Q: The target is the THEM6-like protein of Ruditapes philippinarum: MHGFSVGGEREGFLCLPTDTDFNLLLTERCLLRECDFALLKFWTENYVYDALSSRKAELLQSGRYTCFKYPIRVFEGFDIVTKISFIDEKSFYVTQSILRNADKCLCATVLSVHQIVGTKMSTLLGSKSTTLNKSEFENVVITFQEFHSDYFKQVKDSWKGV

The starting design is an 86-residue minibinder: GYGINFYFDNPKAQRIWDETKRIADRLVRDVKNMIKPDPEEMLERIEELKEEVEENKDEFDYPTYVLLMAFIEDHEEFLEEMIELS

Computed backbone of the complex, before any changes:
Amino acid sequence: MHGFSVGGEREGFLCLPTDTDFNLLLTERCLLRECDFALLKFWTENYVYDALSSRKAELLQSGRYTCFKYPIRVFEGFDIVTKISFIDEKSFYVTQSILRNADKCLCATVLSVHQIVGTKMSTLLGSKSTTLNKSEFENVVITFQEFHSDYFKQVKDSWKGV
Amino acid sequence: GYGINFYFDNPKAQRIWDETKRIADRLVRDVKNMIKPDPEEMLERIEELKEEVEENKDEFDYPTYVLLMAFIEDHEEFLEEMIELS
């Protein structure tokens, strides 16, 4: 069994009218549903569900952090790139980057935590190389801080007008 | 739209995150309504939340702790800058 893909896995999507609000913008709920679909494919294609099933273990999402910066409009295509950003004995930490196809804009970032129930990570992954890569996770945090900084800059600019 | 949203399964982490966000949201609302904000009071509350994260850090996994601290520190810096602008 091969190790996890380091570069992430890309899945393509199209925003349909049934996925939008009254402004014809992709809703957060529908985007997160597509993220969950991309996660399902990710776990399947990397044989994680197979490994869990053979050990009568389960995967439980125990946390999710979402940051949205730019809208995705009806009929726009987007990719979700799913990547493992951190692993410990209890959990996978997965980052999903939402890229708008027309301009390659990073419109949203999602961090999700997936806890293993019924086994340990070392047992599940066996001889696969699992590197705790805090620097990759720190880069995810930096991305979220950049989104915060842009928001706060807008507020500070508004305050100067008071 | 543009937004900063987070969902934790840990209820204590969620409460700390939500309260931090509510402080910033209140400041933003006041600025937009031309109401003079009180960033010193807000900063005092932010510092209390920061202490709560540190006191309970053993309850948080590494990524949760890092995210909470990064979020709180971003708001702390923001409020300090707002105080200097006052």
């Amino acid at each position: 069994m091969h190790g996890f893909s380091v570069g992430g896995e890309r899945e393509g999507f199209l925003c349909l009218p049934t996925d939008t609000d009254f402004n014809l913008l992709l809703t957060e709920r529908c985007l997160l549903r597509e993220c969950d679909f991309a996660l399902l494919k990710f776990w399947t294609e990397n044989y994680v569900y197979d490994a869990l099933s053979s050990r009568k273990a389960e995967l439980l999402q125990s946390g999710r952090y979402t940051c949205f910066k730019y809208p995705i409009r009806v009929f726009e295509g987007f990719d979700i790139v799913t990547k493992i950003s951190f692993i410990d004995e209890k959990s996978f930490y997965v980052t999903q980057s939402i890229l708008r196809n027309a301009d390659k804009c990073l419109c949203a970032t999602v961090l999700s935590v997936h806890q293993i129930v019924g086994t340990k990570m070392s047992t599940l992954l066996g001889s696969k190389s699992t590197t705790l890569n805090k620097s990759e996770f720190e880069n995810v945090v930096i991305t979220f801080q950049e989104f915060h900084s842009d928001y706060f800059k807008q507020v500070k600019d508004s305050w100067k007008g008071v | 739209g543009y937004g900063i949203n987070f969902y934790f399964d840990n209820p204590k982490a969620q409460r700390i995150w939500d309260e931090t966000k509510r402080i910033a949201d209140r400041l933003v609302r006041d600025v937009k309504n031309m109401i003079k904000p009180d960033p010193e009071e807000m900063l005092e509350r932010i510092e209390e939340l920061k202490e709560e994260v540190e006191e309970n850090k053993d309850e948080f996994d590494y990524p949760t702790y890092v995210l909470l601290m990064a979020f709180i520190e971003d708001h702390e810096e923001f409020l300090e800058e707002m105080i200097e602008l006052s």

Where do they meet?

A: The binder's first strand lies by target strand residues Arg64 and Tyr65, while its first and third helices face the target's helical stretch from Phe137 to Trp159. All structures and binding changes here are computed predictions, unconfirmed by measurement. Each mutant is compared with the parent sequence, the best design so far.

Q: How do Y62E, F71Y and F78M look for binding?

A: Very poor; predicted binding deteriorates sharply. The original rings, all on the binder's third helix, meet the target: Tyr62 at Phe86 and Phe137, Phe71 at His148, and Phe78 at Phe152 and Val155. The mutant cannot be placed reliably, so no one swap can be blamed.

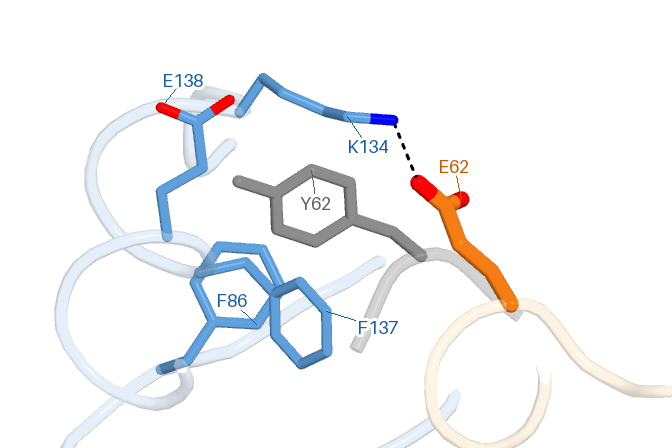
Y62E beside target Phe86, Lys134, Phe137 and Glu138, with the old side chain gray, the new one orange and target residues blue. The close-ups each come from a single predicted structure, whose polar contacts are dashed; the description keeps to bonds found in a majority of the models.

Q: If D9Q, V28W and V66K went in, would the complex be more or less stable?

A: Less stable, by prediction. Gln9 only grazes target Ser62, and Trp28 adds target Gln154 to its neighbors. Lys66 loses valine's contact with target Val141, and its charge may suit that nonpolar patch poorly.

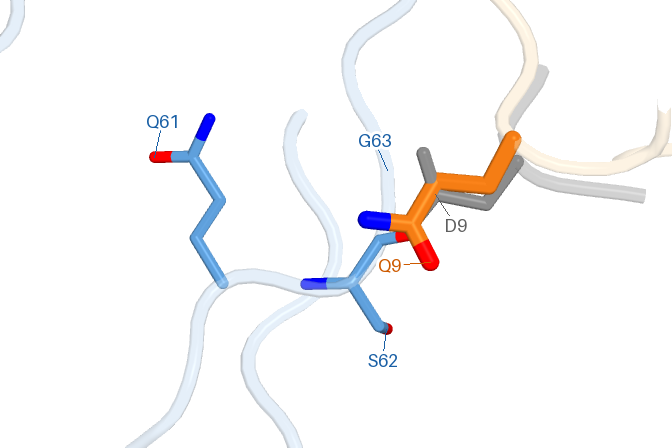
D9Q near target Gln61, Ser62 and Gly63.

Q: Does D61I enhance binding?

A: Yes, it enhances predicted binding and joins the parent sequence. This loop position skims target Tyr93 before and after, and now Asp88 too, so direct contact explains little. Removing a negative charge near that aspartate may help. Elsewhere, binder Met82 and Leu85 reach target Lys156 and Lys160, respectively.

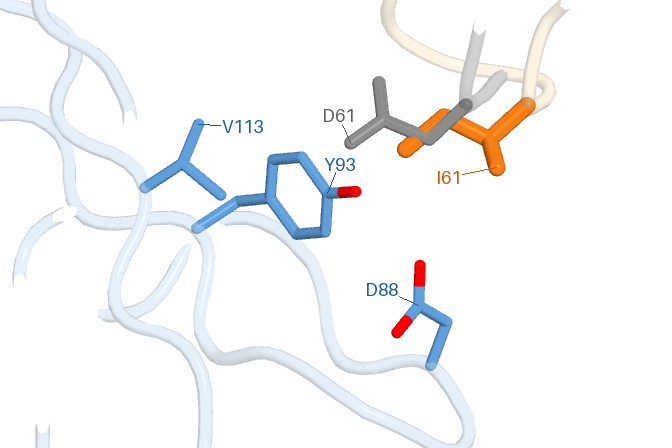
D61I near target Asp88, Tyr93 and Val113.

Q: What is the outlook for D9I, I61A, A70V and E81R?

A: Expected binding is far weaker, with no dependable model of the complex. Binder Glu81 pairs with target Lys156 in the parent sequence, and arginine could repel it. Valine might also crowd position 70 against target Gln145, but neither idea is tested alone.

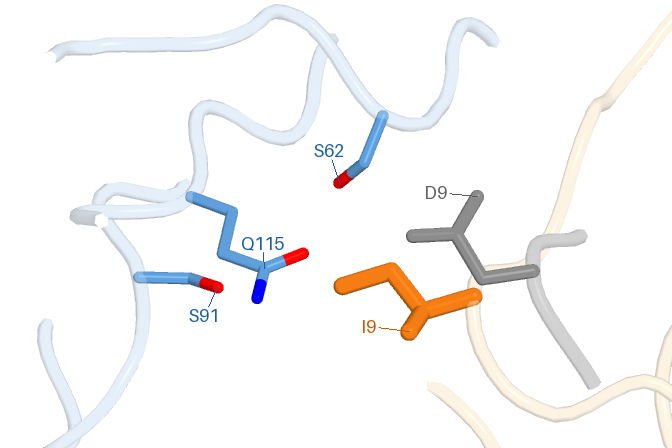
D9I with target Ser62, Ser91 and Gln115.

Q: Would G3S, D9I and D74H make the complex more or less stable?

A: Much less stable in the prediction. Gly3 and Asp9 sit along the target's strand, while Asp74 hydrogen-bonds to target Gln145 and His148. Those bonds may be missed, but the mutant's position is too uncertain to tell.

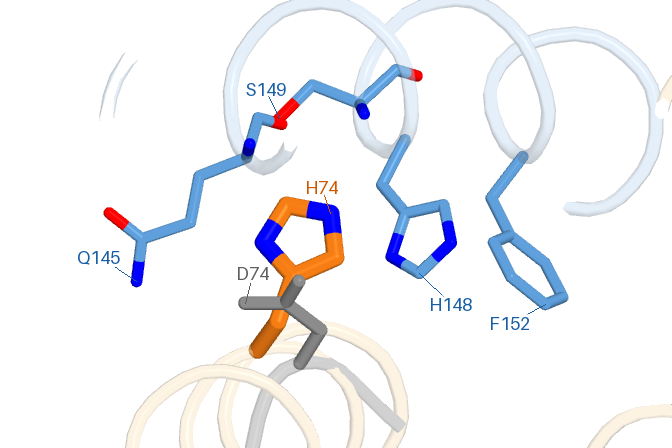
D74H among target Gln145, His148, Ser149 and Phe152.

Q: Does L67I improve binding?

A: No, it greatly reduces predicted binding. Leu67, on the third helix, nestles against target Tyr65, Leu111 and Phe137; isoleucine loses Leu111. The two are isomers, so this nonpolar pocket seems sensitive to shape.

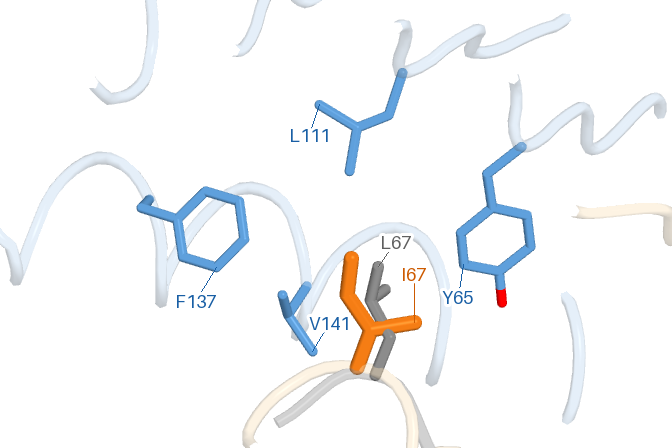
L67I with target Tyr65, Leu111, Phe137 and Val141.

Q: How do P37T, A70E and F71Q look?

A: Very poor; modelled binding falls steeply, and no trustworthy arrangement emerges. Binder Pro37, Ala70 and Phe71 rest on target Trp159, Gln145 and His148, respectively. Making all of them polar plausibly spoils that packing.

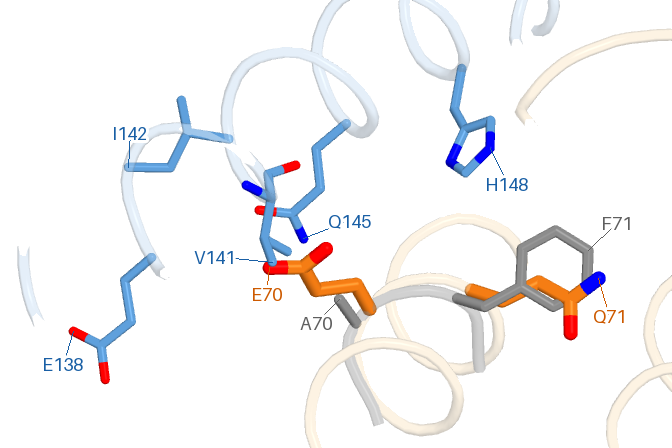
A70E and F71Q laid onto the earlier design's pose, near target Glu138, Val141, Ile142, Gln145 and His148.

Q: With T64G, A70S, H75A and L85E, is the complex more or less stable?

A: Much more stable, as computed, and all four enter the parent sequence. On the third helix, Glu85 keeps leucine's contact with target Trp159 and adds a salt bridge to Lys160. Ser70 and Ala75 retain target Gln145 and Phe152, while Gly64 brushes Tyr65. The binder shifts, bringing its Tyr2 against target Asp150 and Gln154 and into a hydrogen bond with the Phe147 backbone. Smaller side chains may permit this reseating, though the credit belongs to the set.

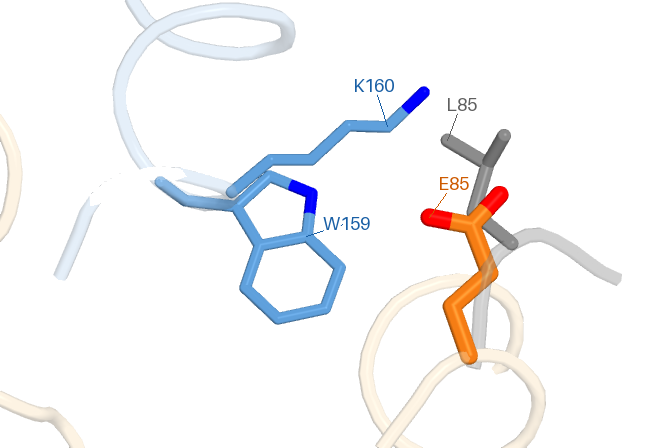
L85E beside target Trp159 and Lys160.

Q: Do G1E, V28L and G64Y enhance binding?

A: No, predicted binding drops heavily. Leu28, on the first helix, loses valine's contact with target Tyr151, and binder Tyr2 also leaves that ring. Glu1 finds no lasting partner. Tyr64 only skims target Ser62, Gly63 and Val113, and its bulk may disturb the new seating.

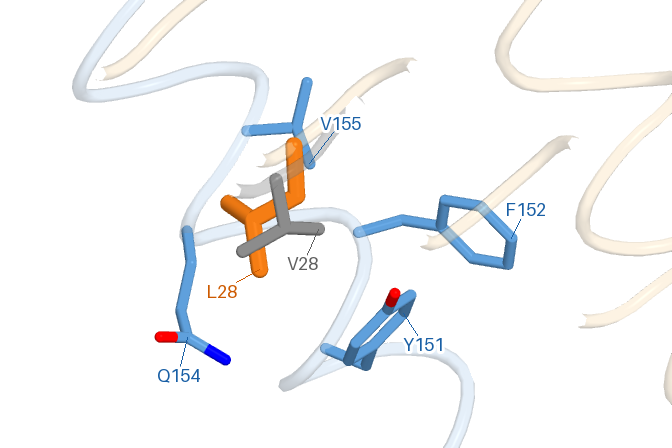
V28L near target Tyr151, Phe152, Gln154 and Val155.

Q: How do Y2L, D25E, L67T and E85Y look for binding?

A: Very poor, according to the prediction. Leu2 cannot make tyrosine's hydrogen bond to the target Phe147 backbone, and Glu25 loses aspartate's bond to target Tyr151. Thr67 keeps target Phe144 but gives up Tyr65 and His148, while Tyr85 forfeits the salt bridge to Lys160. Any of these losses could contribute.

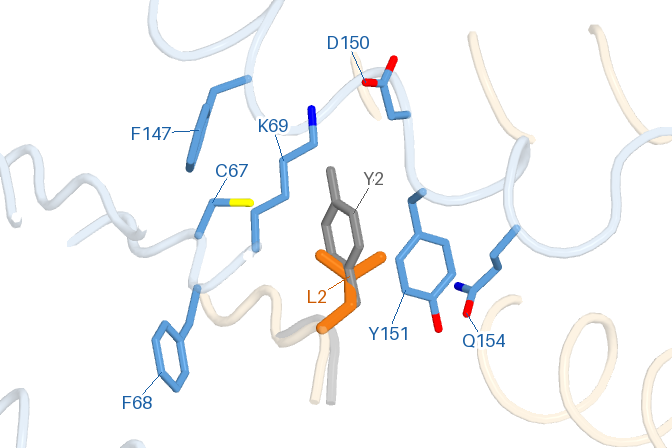
Y2L with target Cys67, Phe68, Lys69, Phe147, Asp150, Tyr151 and Gln154.

Q: Would Y2H, N5D and Y7L leave the complex more or less stable?

A: It is predicted to be far less stable. The binder shifts, and its first strand loses backbone hydrogen bonds to target Arg64, Thr66 and Phe68. His2 and Asp5 have no consistent partners, and Leu7 just grazes target Tyr93 and Val113. Asn5 normally hydrogen-bonds to target Glu28, which aspartate would likely repel.

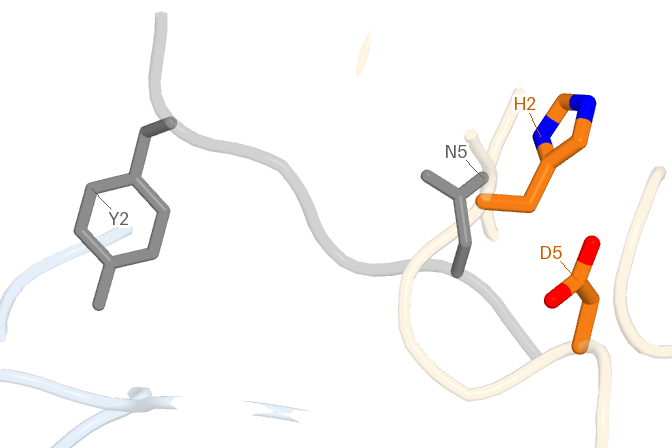
Y2H and N5D, with the old binder laid onto the new pose and no target residue near enough to draw.

Q: Do I4T, A24G, L67M and S70A strengthen binding?

A: No, they weaken modelled binding considerably. Thr4 loses target Tyr151, Gly24 mostly withdraws from Phe152, and Ala70 leaves Gln145. Met67 trades target His148 for Val141. Three side chains shrink, so looser packing along the target helix is a plausible cause.

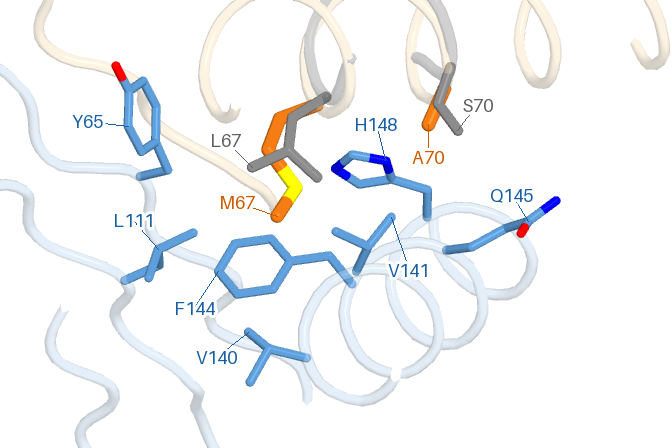
L67M and S70A near target Tyr65, Leu111, Val141, Phe144, Gln145 and His148.

Q: What about F6H, Y7F, L67F and F78H?

A: Very poor; expected binding declines steeply, and the docking is unreliable. Binder Phe6 lies against target Tyr65 and His148, and Phe78 spans Phe152, Val155, Lys156 and Trp159. Histidine may be too polar for these spots, and phenylalanine too bulky at 67. Position 7 loses only a hydroxyl.

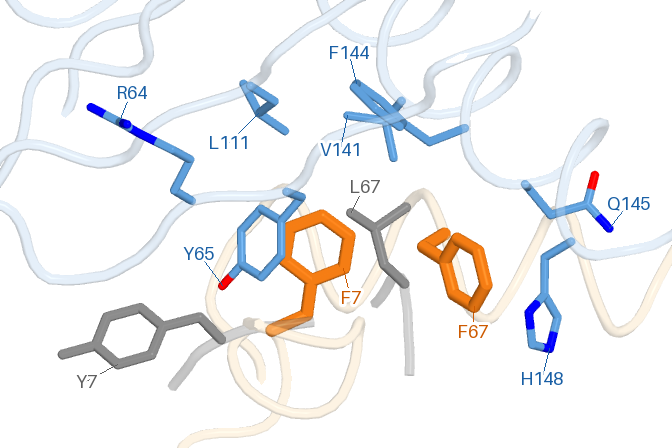
L67F and Y7F with target Arg64, Tyr65, Leu111, Phe144 and His148.

Q: If V31S, K32Q and Y62E went in, would stability rise or fall?

A: Computed stability falls a long way. Ser31 hydrogen-bonds to target Ser158 but abandons Val155 and Trp159, and Gln32 loses lysine's bond to Gln154. Glu62 exchanges ring contact with target Phe137 for a salt bridge to Lys134. The new polar links apparently cannot repay the lost packing.

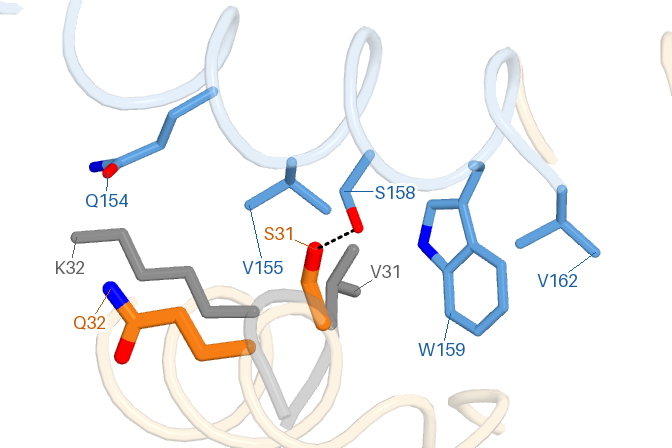
V31S and K32Q beside target Gln154, Val155, Ser158, Trp159 and Val162.

Q: Does the mutant with Y7I, M34R and I61M bind better?

A: No, its predicted binding is reduced. Ile7 keeps the backbone bond to target Arg64 but loses Gly63, and Arg34 makes only glancing contact with Val162, where methionine sits snugly. Met61 adds target Ser62, yet binder Asp9 loses its backbone bond to that residue.

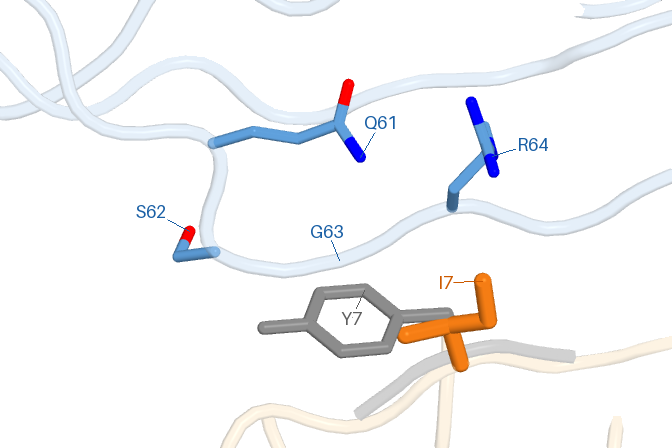
Y7I along target Gln61, Ser62, Gly63 and Arg64.

Q: How do N5A, D74T and F78W look?

A: Poor; predicted binding deteriorates. Ala5 retains the backbone bond to target Thr66 but cannot hydrogen-bond to Glu28, and Thr74 loses aspartate's bond to the Ser149 backbone. Trp78 reaches target Lys153 at the expense of Val155 and Trp159, suggesting that the larger ring fits less well.

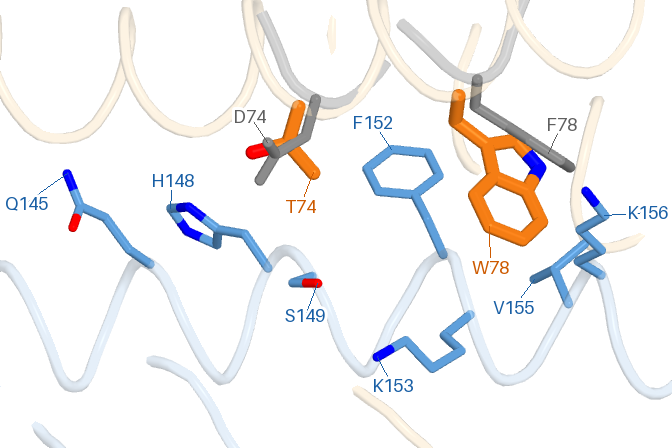
F78W and D74T with target His148, Ser149, Phe152, Lys153, Val155 and Lys156.

Q: Would G3S, D9I and D74H make the present parent sequence's complex more or less stable?

A: More stable, by prediction, and all three are kept. Ser3 adds a hydrogen bond to target Glu28. Ile9 preserves the backbone bond to target Ser62 and gains nonpolar contact with Leu60. His74 gives up the bond to target Ser149 but extends its contacts to Gln145 and His148. The same swaps fare very badly before the binder shifts, when Asp74 hydrogen-bonds to those two residues, so their value seems to depend on the seating.

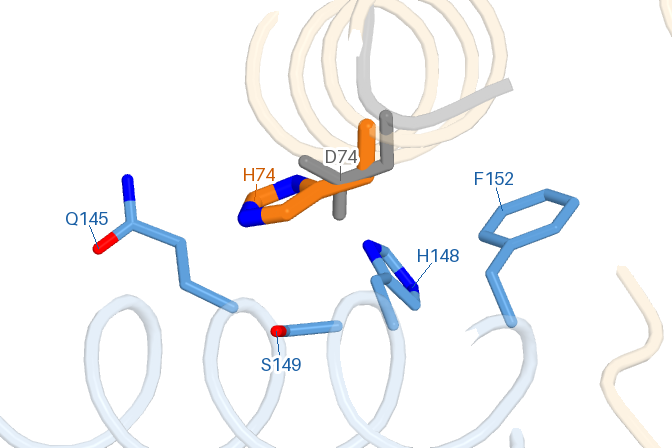
D74H beside target Gln145, His148, Ser149 and Phe152.

Q: Which design comes out best overall?

A: That last mutant, carrying G3S, D9I, D61I, T64G, A70S, D74H, H75A and L85E. Its predicted binding is far better than the starting design's, and its interface is modelled with confidence.

Its sequence is: GYSINFYFINPKAQRIWDETKRIADRLVRDVKNMIKPDPEEMLERIEELKEEVEENKDEFIYPGYVLLMSFIEHAEEFLEEMIEES

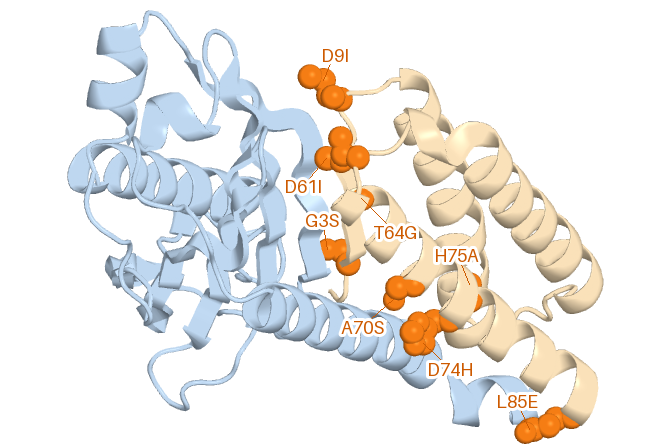
The final complex, with the target pale blue, the binder pale orange and side chains that differ from the start as orange spheres.

Q: What does this target want from a binder?

A: The predictions favor a binder strand whose positions 3, 5, 7 and 9 pair with target Phe68, Thr66, Arg64 and Ser62. Uncharged hydrogen-bond donors at 3 and 5 suit target Glu28, and Tyr2 and Ile4 meet target Tyr151.

Along the target helix, they favor well-fitted nonpolar side chains: binder Tyr62 at Phe137, Val66 and Leu67 near Val141, Phe71 at His148, and Val28, Val31 and Phe78 across the face from Tyr151 to Trp159. Binder Asp25 and Lys32 add hydrogen bonds at the rim. The best design has small residues at 64, 70 and 75, isoleucine at 61 and histidine at 74. Its Glu85 rests on target Trp159, though the salt bridge to Lys160 does not persist.

They argue against reshaping binder Leu67, making the nonpolar contacts polar, or placing like charges opposite the target's. Only D61I and L67I are tested singly, so the other preferences are inferences from combinations and may change with the pose.